# Side-chain swaps in a minibinder against a Paraburkholderia DNA-binding protein

The target was a DNA-binding protein from Paraburkholderia, or possibly one domain of it.

Target sequence: MTDDEAGLEARLFVFVRERGYPVAGDGSTNESGAAACLGYASRSTLAKQHACGKLRLRFRMAGRSRWYAIADIARYLSDWRNG

Starting binder: SEEEKEVLISAWITALSVALDLSEKLGEDLSVERVQQMKKSGSVKVTIGIELESGTEVVITATLSKREAKNYSVFYRRLAEKLEEALNN

This is the structural model for those sequences.
């Protein structure tokens, strides 16, 4: 638990909702929403990272779709952006 | 410091919004590659990747003051100017 992770999570949640991406009751968004949070305009970049095993984000399946917790995205970005 | 963290968070969220809007307007796939705060000046440096239809990859950078990095309109205009320079060159 850090204040910057919680602040980023809250801001990403607002961003995801404002851009029209779905948010499930458990606080997750679909792969398009996750890609947007990670700075990619296209979800294809995230799919490529999965295919080559480079993506270190957890996800759950809902049918054929990958869903990512916004909290996990915020934590991932917090580790990354300290450089 | 908490101020530095707030600047980075605000700049990141602003960059995401600007990049998505510019991607839609220009029809190009933009990615926010990096947002970092410069320790000496406190300015925010933003790195944007652009993949063109030809397969060519263009990378641009923009530097904004910490105040400017929180302002969508200034951020948008600054990135749009850099993109125009890069794509017309």
């Amino acid at each position: 638990m850090t204040d910057d992770e919680a602040g980023l999570e809250a801001r990403l949640f607002v961003f995801v909702r404002e851009r029209g991406y779905p948010v499930a009751g458990d606080g997750s968004t679909n792969e398009s929403g996750a890609a947007a949070c990670l700075g990619y305009a296209s979800r294809s970049t995230l799919a490529k990272q999965h295919a080559c095993g480079k993506l270190r984000l957890r996800f759950r399946m809902a049918g054929r779709s990958r869903w990512y917790a916004i909290a996990d995205i915020a934590r991932y970005l917090s580790d990354w952006r300290n450089g | 410091s908490e101020e530095e963290k707030e600047v980075l968070i605000s700049a990141w969220i602003t960059a995401l919004s600007v990049a998505l809007d510019l991607s839609e307007k220009l029809g190009e796939d933009l990615s926010v590659e990096r947002v970092q705060q410069m320790k000496k000046s406190g300015s925010v440096k933003v790195t944007i990747g652009i993949e063109l239809e030809s397969g060519t990859e263009v990378v641009i950078t923009a530097t904004l003051s910490k105040r400017e990095a929180k302002n969508y309109s200034v951020f948008y205009r600054r990135l749009a100017e850099k993109l125009e320079e890069a794509l017309n060159n």

Every structure and binding outcome here was computed, and nothing was measured.

## The binder's first helix and first strand

The first candidate was Leu20Ile/Arg34Glu. On the binder, Leu20 lay against target Phe15 and Arg19, while Arg34 only grazed target Trp80. The model expected binding to fall sharply. It could not place the binder reliably, so neither swap could be blamed alone. The starting design remained the template.

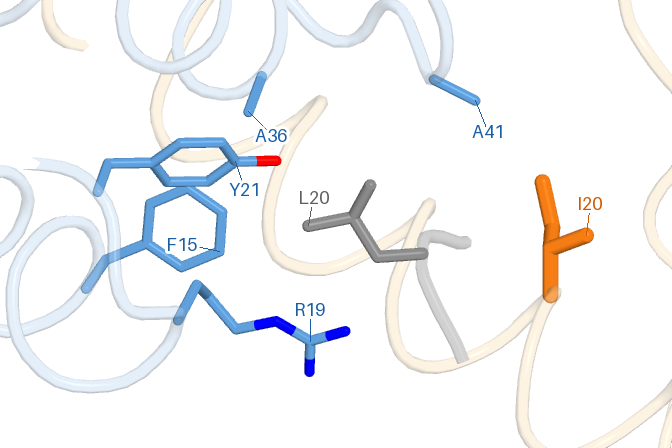
Leu20Ile near target Phe15, Arg19 and Ala36, with the old side chain gray, the new one orange and target residues blue. Only one of the repeated predictions is pictured each time, with dashes for its possible hydrogen bonds; only those that persist from model to model count as bonds in the text.

Arg34Val changed only the strand residue that brushed target Trp80. This binder was predicted to bind much more weakly. No dependable complex emerged, a loss that so faint a contact did not explain.

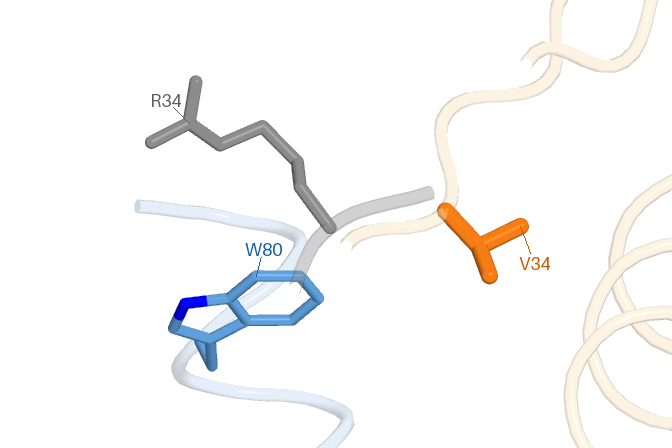
Arg34Val beside target Trp80.

Leu16Met replaced a helix residue resting on target Phe15 and Cys37. In the prediction, it badly underperformed the template. Its placement was uncertain; perhaps the longer, more flexible methionine filled this nonpolar site less well than leucine.

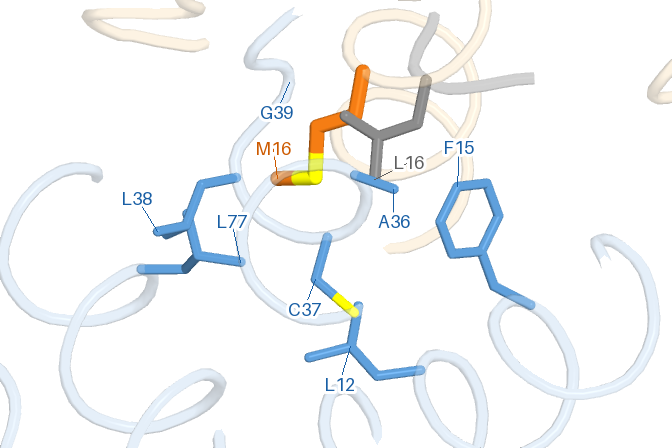
Leu16Met among target Leu12, Phe15, Cys37 and Leu38.

Glu33Pro altered a strand position with only marginal contact to target Trp80. With this swap, binding was judged likely to be far poorer. No clear binding mode was found. Proline restricts the backbone and may have distorted the neighboring binder Val32, whose backbone hydrogen-bonded to that of target Gly39.

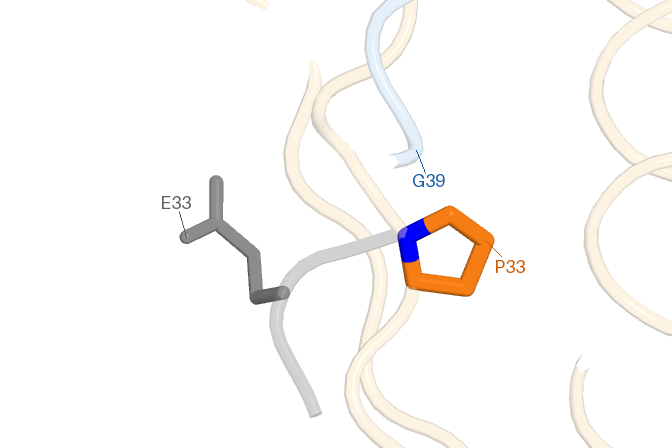
Glu33Pro near target Gly39.

## The helix face along target Asp4, Arg11 and Arg19, and the strand near Trp80

Lys5Arg exchanged the binder lysine lying against target Asp4. Against the template, predicted binding was about equivalent. Arginine kept the contact and formed a salt bridge with Asp4, but either positive side chain seemed adequate here. The template kept its lysine.

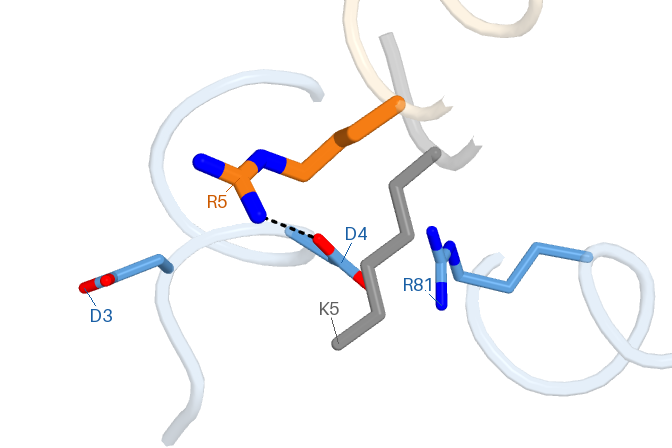
Lys5Arg with target Asp3, Asp4 and Arg81.

Trp12Phe/Ile13Gln changed adjacent binder residues. Trp12 hydrogen-bonded to the backbone of target Cys37 and nestled against Leu38, Leu77 and Trp80; Ile13 met target Arg11 and Leu12. The model expected a steep drop in binding and gave no trustworthy complex. Phenylalanine lacks tryptophan's hydrogen-bond donor, and glutamine is polar where isoleucine was greasy, so either could have been responsible.

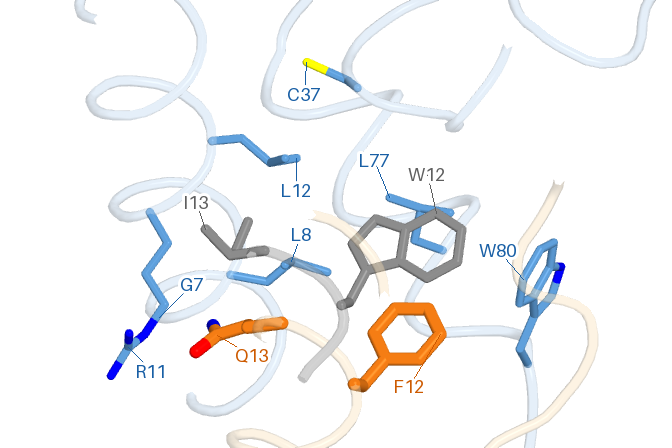
Trp12Phe/Ile13Gln among target Arg11, Leu12, Cys37, Leu77 and Trp80.

Arg34Phe put an aromatic ring where the binder's arginine skimmed target Trp80. The resulting binder was computed to bind far more weakly. It could not be docked with confidence. Every replacement tried here removed a positive charge, which might have mattered, though the contacts did not show why.

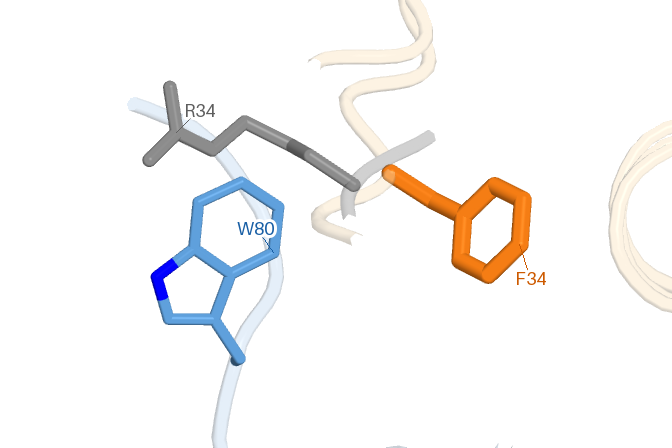
Arg34Phe beside target Trp80.

Asp21Glu lengthened the binder side chain that formed a salt bridge with target Arg19. This candidate fell far short of the template in the model. Its position on the target was unresolved. Since the charge was unchanged, aspartate's shorter reach may have been important.

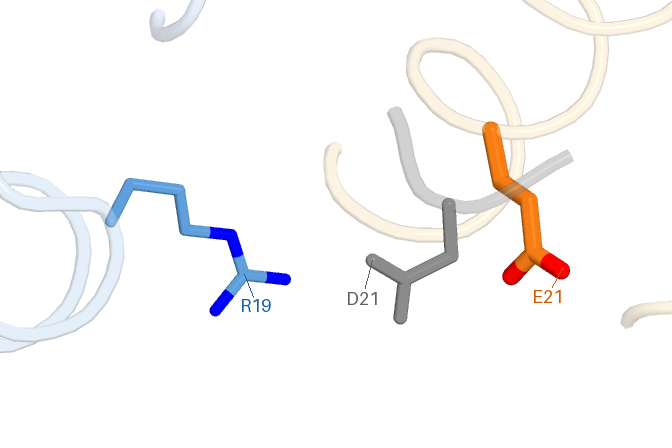
Asp21Glu facing target Arg19.

Ser10Asp/Ser17Asn replaced binder Ser10, which hydrogen-bonded to target Arg11, and Ser17, which hardly reached target Phe15 and Arg19. With both swaps, modelled binding was better. Asp10 formed a salt bridge with Arg11, while Asn17 settled against Phe15 and hydrogen-bonded to Arg19. Both plausibly suited this arginine-rich surface, but their contributions were not separated. This candidate became the template.

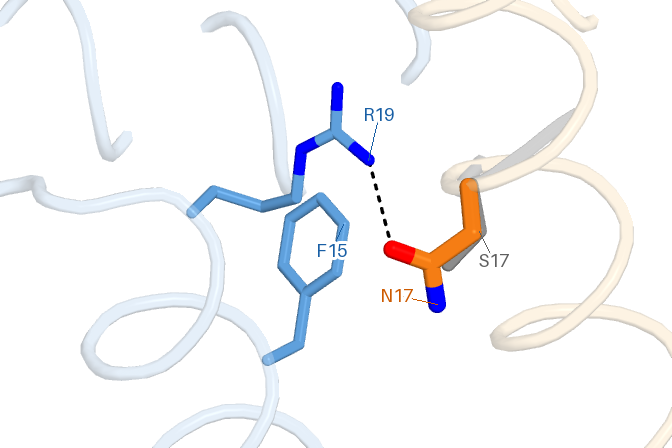
Ser17Asn with target Phe15 and Arg19.

## The site between target Phe15 and Arg19

Asn17Gln extended the binder amide that touched target Phe15 and hydrogen-bonded to Arg19. Compared with the new template, it was predicted to be weaker. Glutamine still met Phe15 but lost the hydrogen bond, probably because the extra methylene moved its amide out of position.

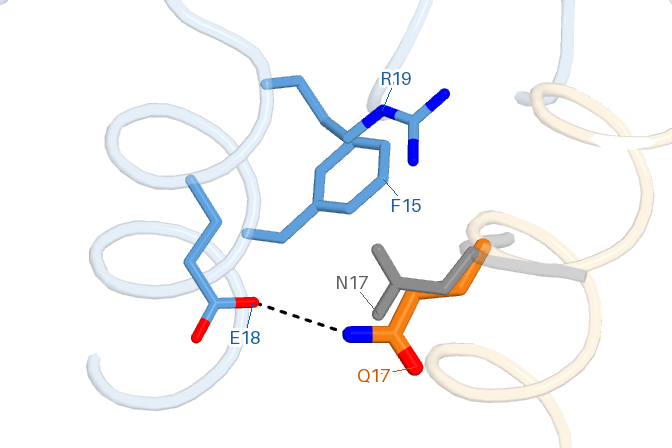
Asn17Gln near target Phe15, Glu18 and Arg19.

Asn17Arg/Phe75Met replaced the same asparagine along with Phe75, a residue in the binder's third helix with no consistent target contact. The model expected binding to fall a long way. Arg17 retained Phe15 and formed a salt bridge with target Glu18, but lost the Arg19 hydrogen bond and brought positive charge near target Arg11. Binder Glu24 gained a salt bridge with Arg19, and Met75 stayed off the interface. Charge repulsion or disturbed packing within the binder could have outweighed the new salt bridges.

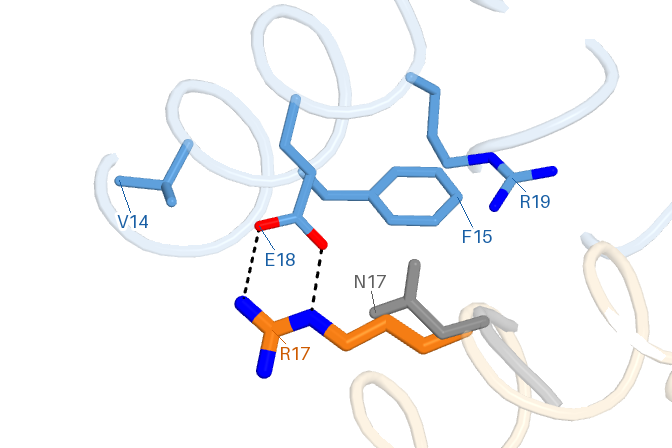
Asn17Arg near target Val14, Phe15, Glu18 and Arg19.

Asn17Asp turned the binder's amide between target Phe15 and Arg19 into an acid of similar size. Predicted binding became much weaker. No reliable complex was obtained, although an acid might have been expected to suit Arg19. A charge may have been costly against Phe15 or near target Glu18. Asn17 stayed in the template.

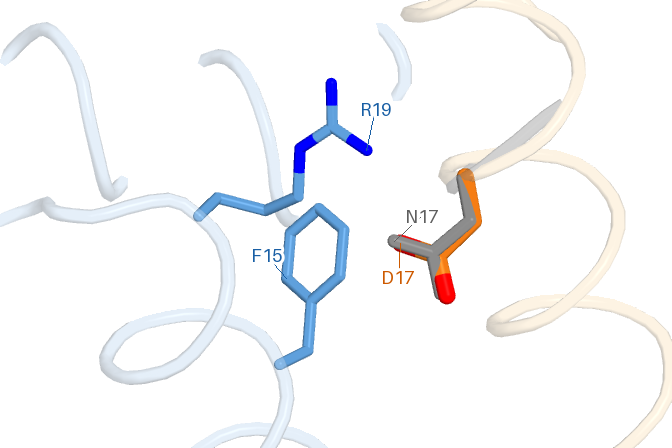
Asn17Asp between target Phe15 and Arg19.

## The binder's third strand and the region around target Ala36 to Ala41

Ala62Val enlarged a residue in the binder's third strand that had no persistent target contact. It performed much like the template in the prediction. Valine also stayed clear of the target, and the fold apparently tolerated its bulk. The swap was not carried forward.

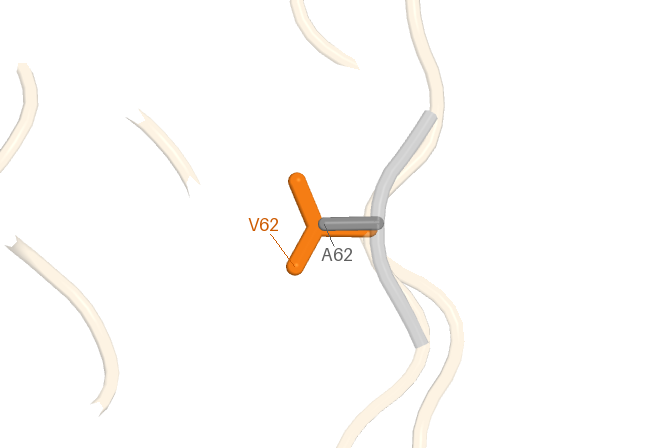
Ala62Val, with no target residue close enough to be drawn.

Ala19Met lengthened a residue in the binder's first helix that likewise made no steady contact. With this swap, binding was expected to be better. Methionine reached the target loop at Gly39, Tyr40 and Ala41. Binder Leu20 also gained contact with target Ala36, and Trp12 with target Arg81. The long nonpolar side chain probably filled space that alanine had left open, and this candidate became the template.

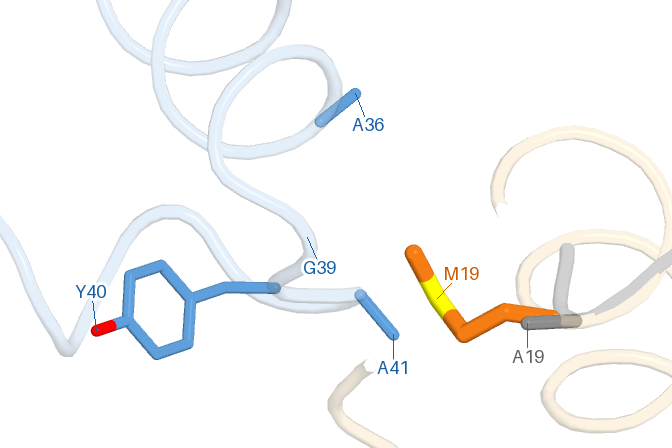
Ala19Met with target Ala36, Gly39, Tyr40 and Ala41.

Leu20Val shortened the binder leucine that now touched target Phe15, Arg19, Ala36 and Ala41. Relative to the template, computed binding was weaker. Valine kept Phe15 and Arg19 but lost both alanines, while binder Leu8 picked up target Arg81. Valine seemed too short to span the site. Like the isoleucine tried earlier, it also branches next to the backbone, which suits helices less well.

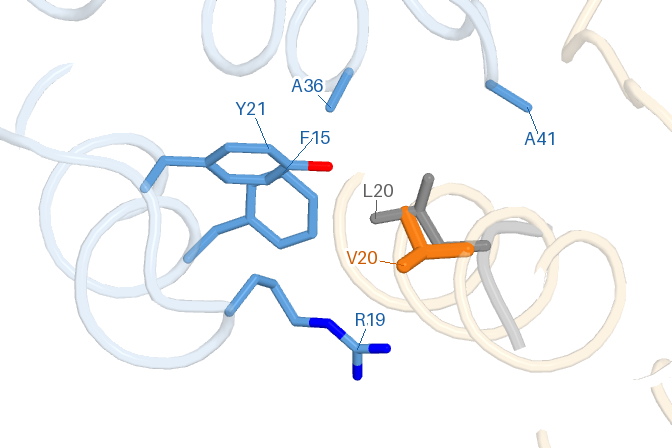
Leu20Val among target Phe15, Arg19, Ala36 and Ala41.

Val59Ala trimmed a residue in the binder's third strand with no regular target contact. The model expected binding to rise. Alanine made no contact either, but binder Trp12 traded target Arg81 for Trp80. A small adjustment of the fold may have reseated the helix, though the contacts did not establish a cause. This candidate became the template.

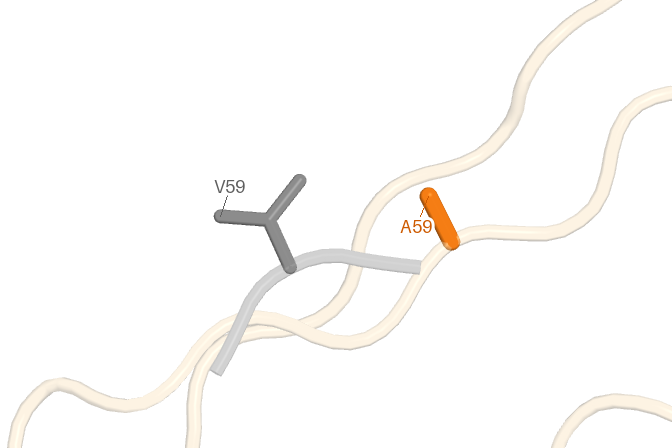
Val59Ala, with no target residue near enough to be shown.

Ser23Gly/Val32Ala shrank binder Ser23, which lightly touched target Ala41, and Val32, which lay against target Gly39 and shared a backbone hydrogen bond with it. This binder was predicted to bind much more weakly. The model found no convincing placement. Glycine could have loosened the helix, or alanine could have weakened the strand's fit against the loop. Neither swap was tested alone, and neither was kept.

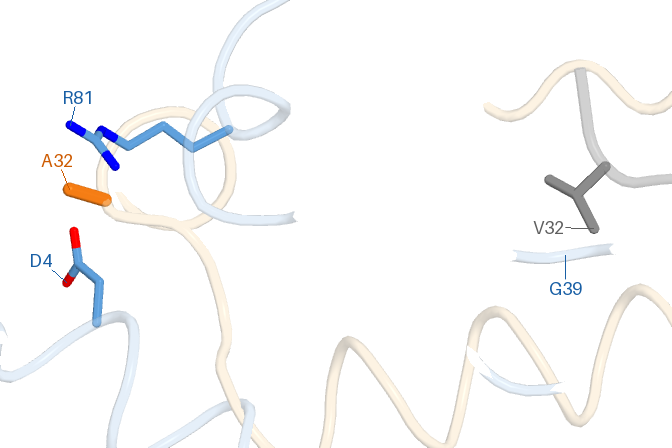
Ser23Gly/Val32Ala, showing Val32Ala with target Asp4, Gly39 and Arg81.

## The whole interface

The best design carried Ser10Asp/Ser17Asn/Ala19Met/Val59Ala. It was predicted to bind far better than the starting binder, with a confidently modelled interface.

Final binder: SEEEKEVLIDAWITALNVMLDLSEKLGEDLSVERVQQMKKSGSVKVTIGIELESGTEVAITATLSKREAKNYSVFYRRLAEKLEEALNN

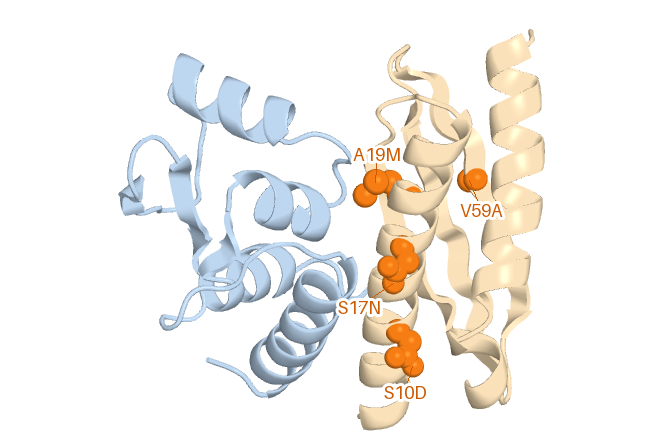
The final complex, with the target pale blue, the binder pale orange and side chains that differ from the start shown as orange spheres.

The predictions favored a binder helix with a closely fitted nonpolar face. Trp12 lay against target Leu38, Leu77 and Trp80 and hydrogen-bonded to the Cys37 backbone, supported by binder Leu8, Ile9 and Ile13. Leucines at binder positions 16 and 20 covered target Phe15, and the long Met19 reached the loop from Gly39 to Ala41. Binder Leu30 and Val32 held that same loop through backbone hydrogen bonds.

Around this face, the predictions favored short polar side chains aimed at the target's arginines: aspartate at binder position 10 for Arg11, and a neutral asparagine at 17 and aspartate at 21 for Arg19. Lysine or arginine at position 5 suited target Asp4. Away from the interface, alanine was preferred to valine at 59.

The predictions argued against methionine at binder position 16, valine at 20, longer or charged residues at 17, glutamate at 21, proline at 33 and replacing Arg34. The paired swaps at 12 and 13 and at 23 and 32 also fared poorly. Overall, the modelled interface rewarded exact length and shape, and preserving a residue's charge or greasiness was often not enough.